Fitting an antibody to a Coat F domain-containing protein

A lysine on one helix of the target, a Coat F domain-containing protein from Thermoanaerobacteraceae, sits among aspartates and aromatic rings supplied by an antibody Fv. The structures and binding effects described here are computed, and none has been tested experimentally.

Target sequence: MMVQIAISEMEKLQLRHHLGIEQVRAKKLAGYAEQVRDPALKNLLNQMNQVSQQHIGTLQSLLGQAGIPQSPATHF

Starting antibody: VH: QVQLKESGPGLVAPSQSLSITCTVSGFSITFRPINWVRQPPEKGLEWLGMIQNERYIYYNSALKSRLSITKDNSKSQVFLKMNSLQTDDTARYYCAMDNGYLGMKYWGQGTLVTVSA VL: NIMMTQSPSSLAVSAGEKVTMSCKSSQSLLDDYDDDLLLAWYQQKPGQSPKLLIYWASNRASGVPDRFTGSGSGTDFTLTINSVQTEDLAVYYCHQDKGPPTFGGGTKLEIK

Here is the predicted structure of the unmutated complex.
């Protein structure tokens, strides 16, 4: 049995908003890592990007469990 | 450091299925989108699909009915399956790892698949 | 889907010359959440895999020579090579990931 989470319209908006914020964060971290020369800082930025990608996946799962039509997580 | 390598069948008869494995080393694929792209001989690049995680897999809409993309994070492998091959599916098939929404920075060398009777 | 149109389909220049090629999208590539343009350029040399040159329309990927510059806004994008080298022989593809990813048809650059 598939479980759907009942959430308010305001909560749906907040989940979509946070997904957008997290996607921008992941994008910017990847951009910074691409330009930074220091290997330790580059590695840290890539690690932070990985955490941000995990948050994106979690937010997408919550939206799916709430029955919200899926849009691609990567802006398509 | 990051390396992707495709492994496929080479020659396939029409109407059969294609299975290609992308093996990634030097980076974890757990939270990274992996794309499949193909290129017919002397032609341009065609995006086939992407897997972000097991719940979010996206396919080229024209090919969706024939495609399946899966992954095994513990083996660092991504799998492409395409059914009902025709001669115009002859192409070099690439896997590529997205660099955090910047585009595909890391590409395999590609594997040539020829569909011929 | 967002259509990507590249022009010219091919061109030939002498080493040292300036090259400009165009990419046009059927929709704006502006990110919904900030000012980034979700347009990339790839270089594919004969017998090689594509290589990311430019991301967000104008940012060079690491290791890409300064002679490669990207520009544009909205739906109109340009890749410029200021002083073409013989190793720049390649097909150049634009690519968008605002929607489901699509590539342009490519611009083949030949060196006379």
């Amino acid at each position: 049995m598939m479980v759907q989470i009942a959430i308010s319209e305001m909560e749906k908006l907040q989940l979509r908003h946070h997904l957008g914020i997290e996607q921008v964060r992941a994008k910017k971290l990847a951009g910074y890592a691409e330009q930074v020369r220091d290997p330790a800082l580059k590695n840290l930025l890539n690690q932070m990007n990985q955490v941000s990608q995990q948050h994106i996946g979690t937010l997408q799962s919550l939206l799916g469990q709430a029955g919200i039509p899926q849009s691609p997580a990567t802006h398509f | 450091q990051v390396q992707l390598k495709e492994s496929g069948p080479g020659l396939v008869a029409p109407s059969q299925s294609l299975s290609i494995t992308c093996t990634v080393s030097g980076f974890s694929i757990t939270f990274r989108p992996i794309n499949w792209v193909r290129q017919p001989p002397e032609k341009g690049l065609e995006w086939l699909g992407m897997i972000q995680n097991e719940r979010y897999i996206y396919y080229n809409s024209a090919l969706k009915s024939r495609l399946s993309i899966t992954k095994d994070n513990s083996k660092s492998q991504v799998f492409l399956k395409m059914n009902s091959l025709q001669t115009d599916d002859t192409a070099r098939y690439y896997c590529a790892m997205d660099n955090g929404y910047l585009g595909m920075k890391y590409w395999g060398q590609g594997t040539l698949v020829t569909v011929s009777a | 889907n967002i259509m990507m149109t590249q022009s010219p389909s091919s061109l030939a220049v002498s080493a040292g010359e300036k090259v400009t090629m165009s990419c046009k999208s059927s929709q704006s590539l502006l990110d919904d959440y900030d000012d980034d343009l979700l347009l990339a350029w790839y270089q594919q040399k004969p017998g090689q895999s594509p290589k990311l040159l430019i991301y967000w329309a104008s940012n060079r990927a690491s290791g890409v020579p300064d002679r490669f510059t990207g520009s544009g806004s909205g739906t109109d994008f340009t890749l410029t090579i200021n002083s073409v080298q013989t190793e720049d022989l390649a097909v150049y593809y634009c690519h968008q990931d605002k929607g489901p990813p699509t590539f342009g048809g490519g611009t083949k650059l030949e060196i006379k």

HC and LC mark the antibody's heavy and light chains, each numbered sequentially; residues without a prefix belong to the target. The lysine is K27. Together with K28, it forms salt bridges to the first LC loop. The third HC loop lies along the same helix, while the first and second meet a glutamine-rich helix running past Q53 and Q60. Each variant is made from the running best, initially the starting antibody, and compared with it.

With HC F31->Y, predicted binding is essentially unchanged. Either ring rests against Q53 and Q54, and the added hydroxyl finds no hydrogen-bond partner on the target. The starting antibody remains the running best.

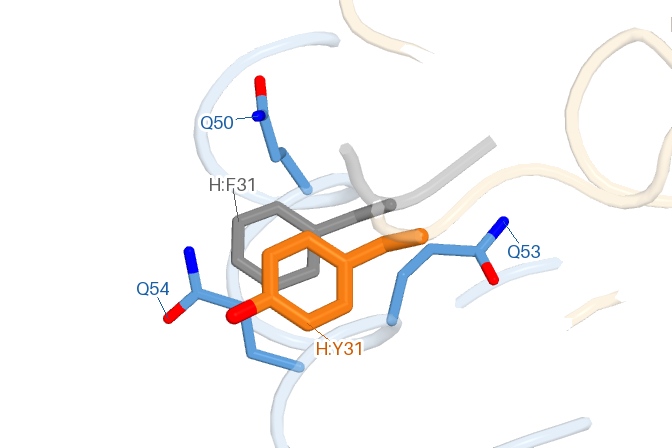
HC F31->Y beside Q50, Q53 and Q54, with the old side chain gray, the new one orange and target residues blue. Each close-up shows one of several predicted models, with close polar atoms joined by dashes; the discussion ignores those that don't recur across predictions.

Combining HC Y56->R with LC Y33->W also leaves computed binding about level. Arginine takes over the tyrosine's contact with Q60, while the larger tryptophan keeps G20 and V24 and reaches H17. Neither mutation is kept.

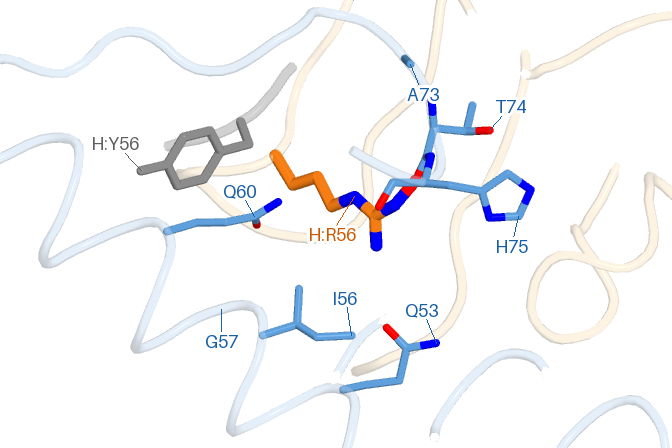
HC Y56->R with nearby Q53, I56, G57, Q60 and H75.

The variant HC Q52->R is predicted to bind better. Glutamine only grazes Q53, I56 and Q60, whereas arginine hydrogen-bonds to both glutamines and lies against I56. Its longer chain and several donor groups probably suit this spread of amide acceptors. HC Y56 also gains a hydrogen bond to the S71 backbone, although some contacts with F76 and E34 disappear. This becomes the running best.

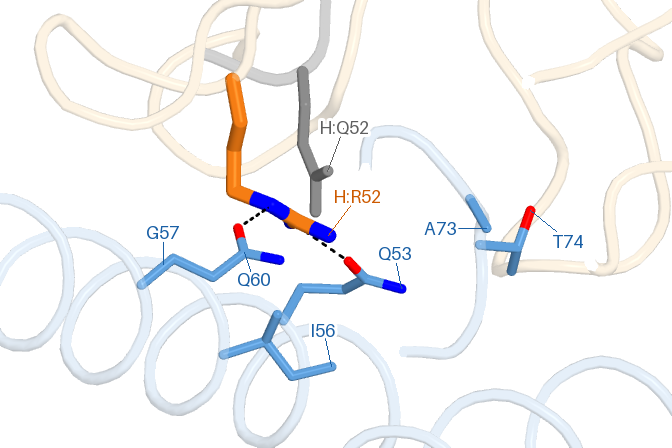
HC Q52->R among Q53, I56, G57 and Q60.

For LC D36->N, predicted affinity is lower. Aspartate forms salt bridges with K27 and K28, but the similarly sized, neutral asparagine hardly reaches K27. Neighboring LC D34 loses its bridge to K28 as well. Removing negative charge beside the lysines is the likely cost, and aspartate stays.

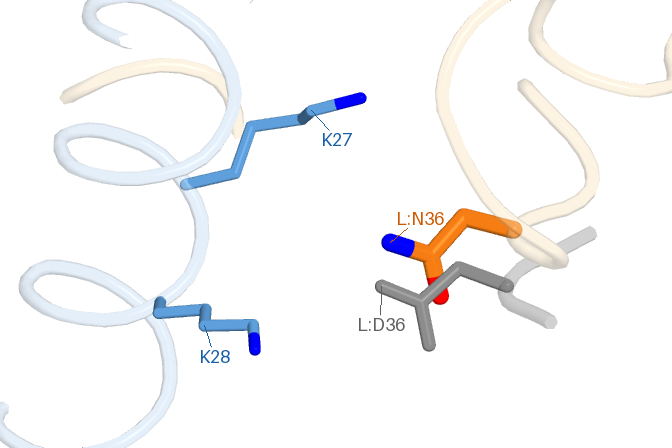
LC D36->N next to K27 and K28.

Together, HC F27->G and LC S62->G make little difference to predicted binding. The HC contact with Q50 vanishes with the ring. The LC glycine still hydrogen-bonds to E34 through its backbone, an interaction that needs no side chain. The pair is not carried forward.

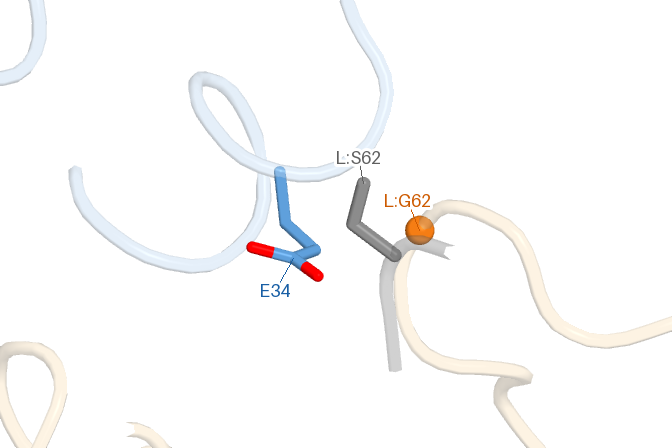
LC S62->G beside E34.

Predicted affinity holds about steady with LC Y33->L. Leucine covers G20 and V24 as tyrosine does, and touches H75 in place of F76. An aromatic ring therefore seems optional on this small nonpolar patch. The running best retains tyrosine.

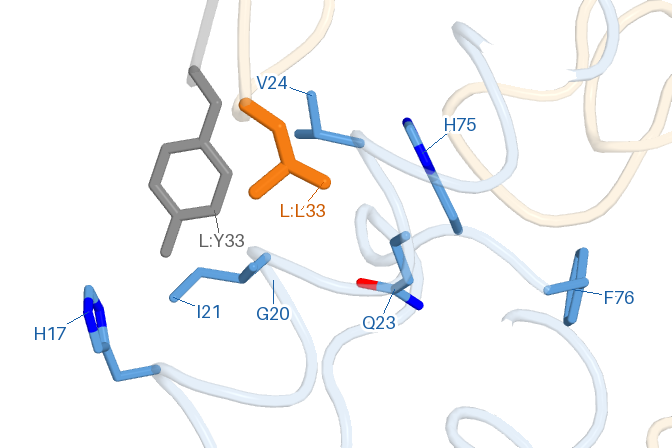
LC Y33->L near G20, V24, H75 and F76.

Computed binding goes down with HC M50->T. Methionine only brushes P72, and threonine only brushes F76. Elsewhere, other residues gain contacts with H75 and F76, while HC Y56 loses its bond to S71. These contacts do not clearly explain the decline, and methionine stays.

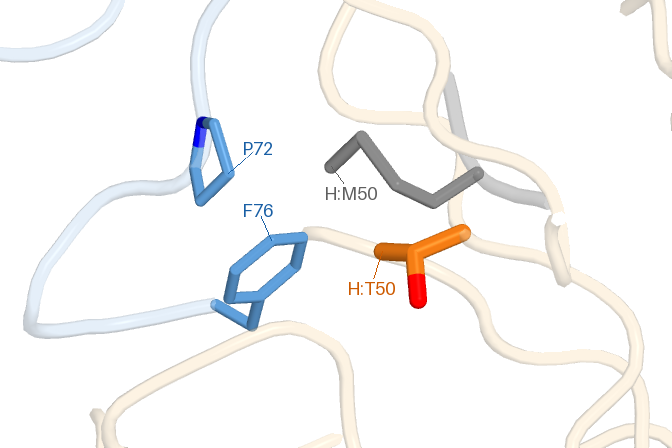
HC M50->T with P72 and F76.

The variant LC L38->F is predicted to bind worse. The ring keeps leucine's contact with H75 and adds K27, but HC R52 parts from I56, HC R55 from G64 and HC Y56 from S71. The extra bulk may shift the fit at the expense of the second HC loop, even as new contacts form. Leucine is retained.

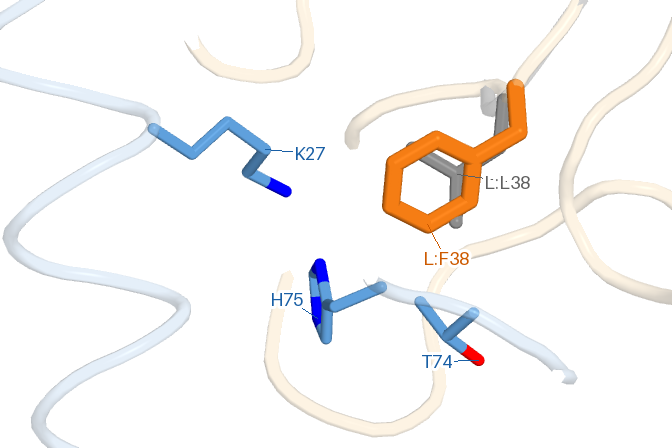
LC L38->F beside K27, T74 and H75.

With HC R55->M, predicted binding is improved. Both side chains lie against S61, G64 and Q65, and methionine also reaches M2. Arginine makes no salt bridge here, so a flexible nonpolar chain plausibly fills the space without the cost of partly burying a charge. The mutation joins HC R52 in the running best.

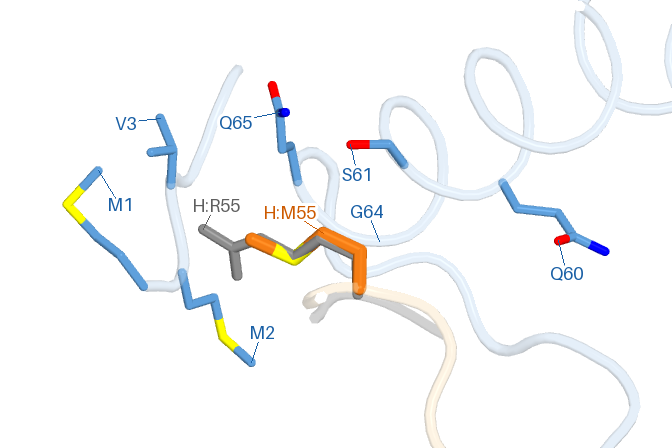
HC R55->M near M2, S61, G64 and Q65.

Computed binding scarcely moves with HC Y58->R. Tyrosine hydrogen-bonds to the Q70 backbone and lies along Q70, S71 and P72, while arginine touches T74 instead. This target loop appears to accept more than one arrangement. Tyrosine stays.

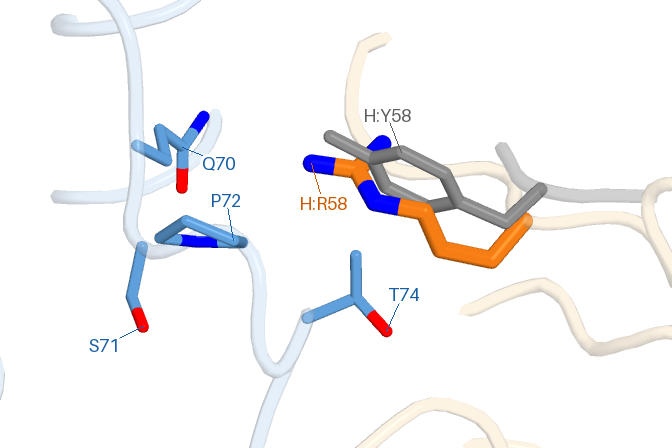
HC Y58->R alongside Q70, S71, P72 and T74.

On its own, HC F27->N leaves predicted affinity about the same. Like the earlier glycine, asparagine has no lasting contact with the target, which suggests that the ring on Q50 contributes little. The running best stands.

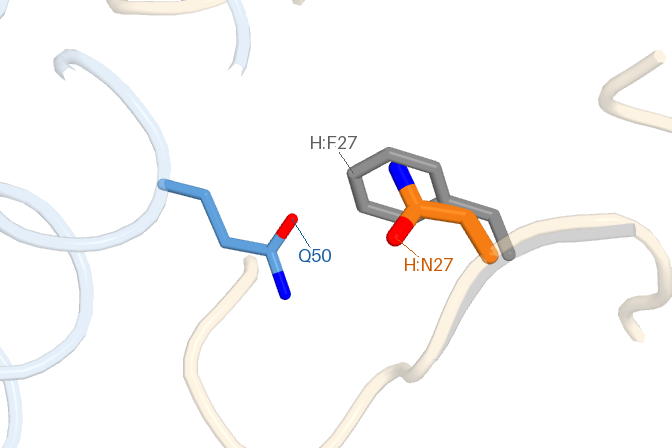
HC F27->N near Q50.

The pair HC F31->N and HC R52->Q is predicted to bind far worse. Asparagine only skims Q53 and Q54, where the ring sat closely, and glutamine gives up arginine's hydrogen bonds to Q53 and Q60. HC N53 gains a bond to Q60 but loses one to the G57 backbone. Both mutations loosen contact with the same helix, so their shares of the loss cannot be separated. Both are discarded.

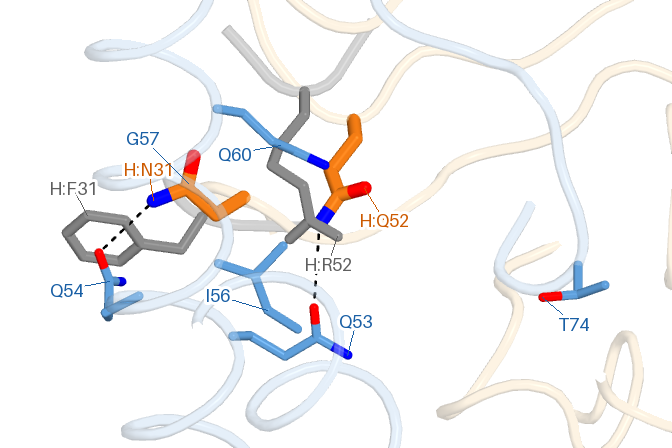
HC F31->N and HC R52->Q around Q53, Q54, I56 and Q60.

With LC D36->E, predicted binding is roughly unchanged. Glutamate still touches K27, but the salt bridges at this position disappear, as does the one from LC D34 to K28. Asparagine loses these bridges too and fares worse, so negative charge near the lysines may matter more than exact pairing. Aspartate remains.

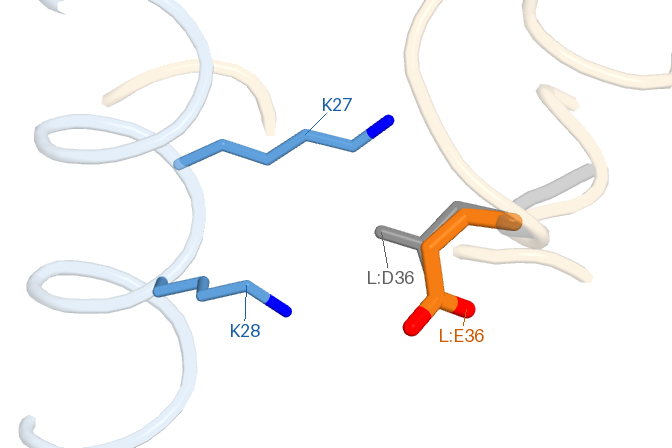
LC D36->E next to K27 and K28.

The mutation HC Y101->F has little effect on computed binding. The ring stays against A26, K27 and I56, exchanging H75 for Q23 and T74. Tyrosine's hydroxyl makes no hydrogen bond to the target in the running best, which may be why removing it costs so little. The mutation is not kept.

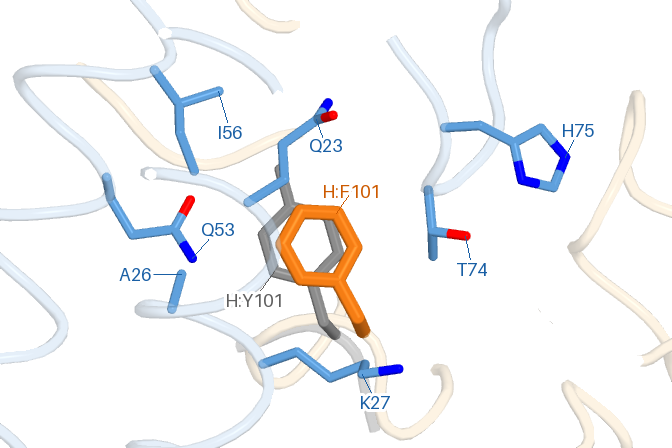
HC Y101->F among Q23, A26, K27, I56, T74 and H75.

For HC R52->Q with HC N53->T, predicted affinity is much lower. Glutamine keeps a hydrogen bond to Q53 but loses Q60 and I56, and threonine lacks asparagine's bond to the G57 backbone. The third HC loop also sheds contacts with A26, E34 and I56. The repeated decline without arginine supports its importance, though threonine may add to the loss. The running best keeps both residues.

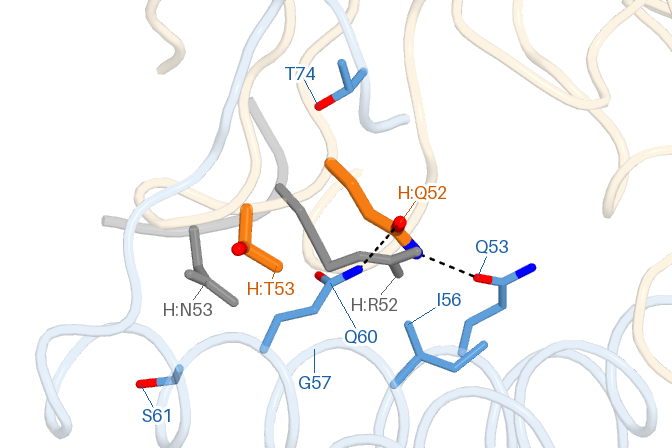
HC R52->Q and HC N53->T beside Q53, I56, G57 and Q60.

Computed binding goes up with HC Y101->S and HC L102->I together. Serine gives up A26 and I56 but still touches K27, and it hydrogen-bonds to Q53 and the H75 backbone. Isoleucine keeps leucine's contacts with A30, G31 and E34, while LC Y55 settles against G31 and bonds to its backbone. A small polar side chain may fit here better than a ring, but neither mutation is tested alone. Both enter the running best.

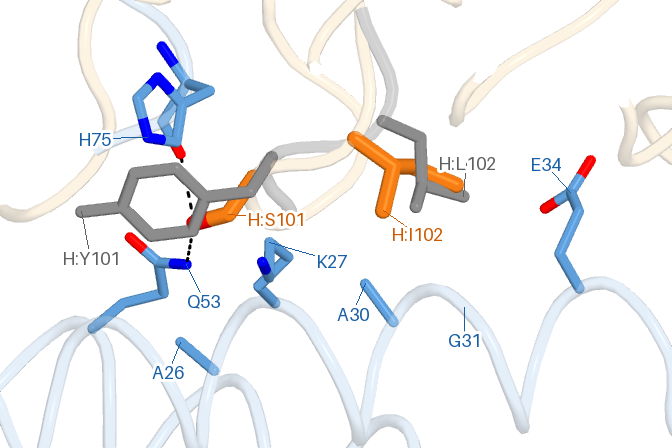
HC Y101->S and HC L102->I near K27, A30, G31, E34, Q53 and H75.

The combination of LC S62->T and LC D97->R leaves predicted binding about where it was. Threonine adds hydrogen bonds to E34, and arginine bonds to the F76 backbone, replacing aspartate's contacts with H75. The added bonds bring no evident net gain, perhaps because exposed polar groups bond just as well to water. Neither mutation is adopted.

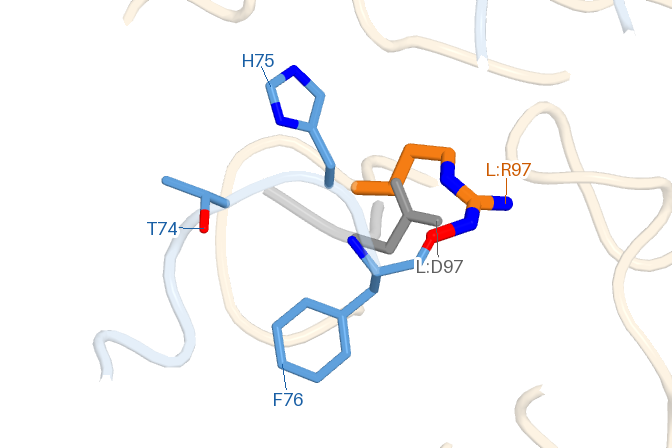
LC D97->R beside T74, H75 and F76.

Predicted binding is reduced with HC Y56->N. Asparagine keeps the contact with Q60 but loses Q70 and the hydrogen bond to the S71 backbone. It is probably too short to span helix and loop. The long arginine is tolerated here, though in an earlier design and alongside another mutation. Tyrosine stays.

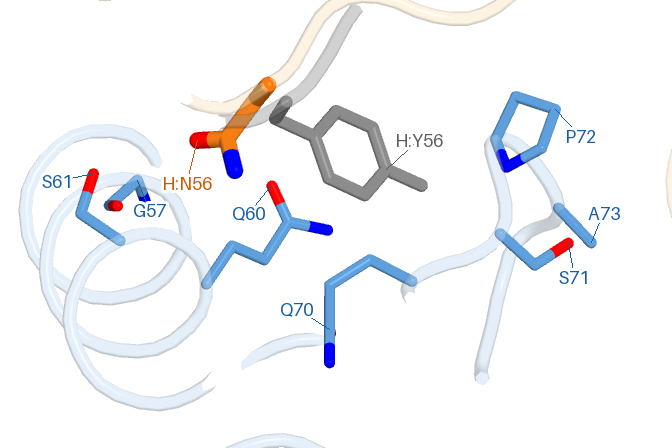
HC Y56->N near Q60, Q70 and S71.

The best design overall carries HC Q52->R, HC R55->M, HC Y101->S and HC L102->I, with the LC unchanged. Its predicted affinity is far higher than that of the starting antibody, although confidence in the modeled interface is only moderate.

Final antibody: VH: QVQLKESGPGLVAPSQSLSITCTVSGFSITFRPINWVRQPPEKGLEWLGMIRNEMYIYYNSALKSRLSITKDNSKSQVFLKMNSLQTDDTARYYCAMDNGSIGMKYWGQGTLVTVSA VL: NIMMTQSPSSLAVSAGEKVTMSCKSSQSLLDDYDDDLLLAWYQQKPGQSPKLLIYWASNRASGVPDRFTGSGSGTDFTLTINSVQTEDLAVYYCHQDKGPPTFGGGTKLEIK

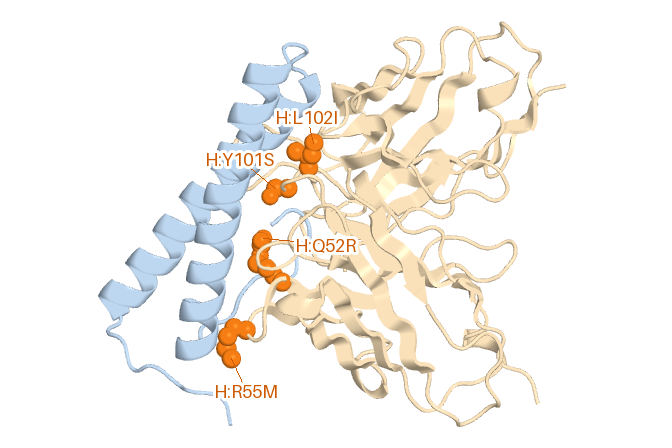
The final complex, with the target pale blue, the antibody pale orange and side chains that differ from the start as orange spheres.

The predictions favor a binder that grips the glutamine-rich helix through the second HC loop. They call for a long hydrogen-bond donor, arginine, at HC 52 to join Q53 and Q60, a flexible nonpolar methionine at HC 55 toward M2 and G64, and a long side chain such as tyrosine at HC 56. On the lysine-bearing helix, they favor an acid at LC 36 near K27 and K28, and the pairing of small, polar HC S101 with nonpolar HC I102. HC F31 and HC N53 are sensible to retain, though the evidence comes from paired mutations. HC 27, HC 58, LC 33 and LC 62 appear more permissive.

The same predictions argue against glutamine at HC 52, neutralizing LC 36, enlarging LC 38 to phenylalanine, and shortening HC 50 to threonine or HC 56 to asparagine. Extra contacts alone are a poor guide, especially around the target's tail from T74 to F76, where they come and go with no consistent effect on computed binding.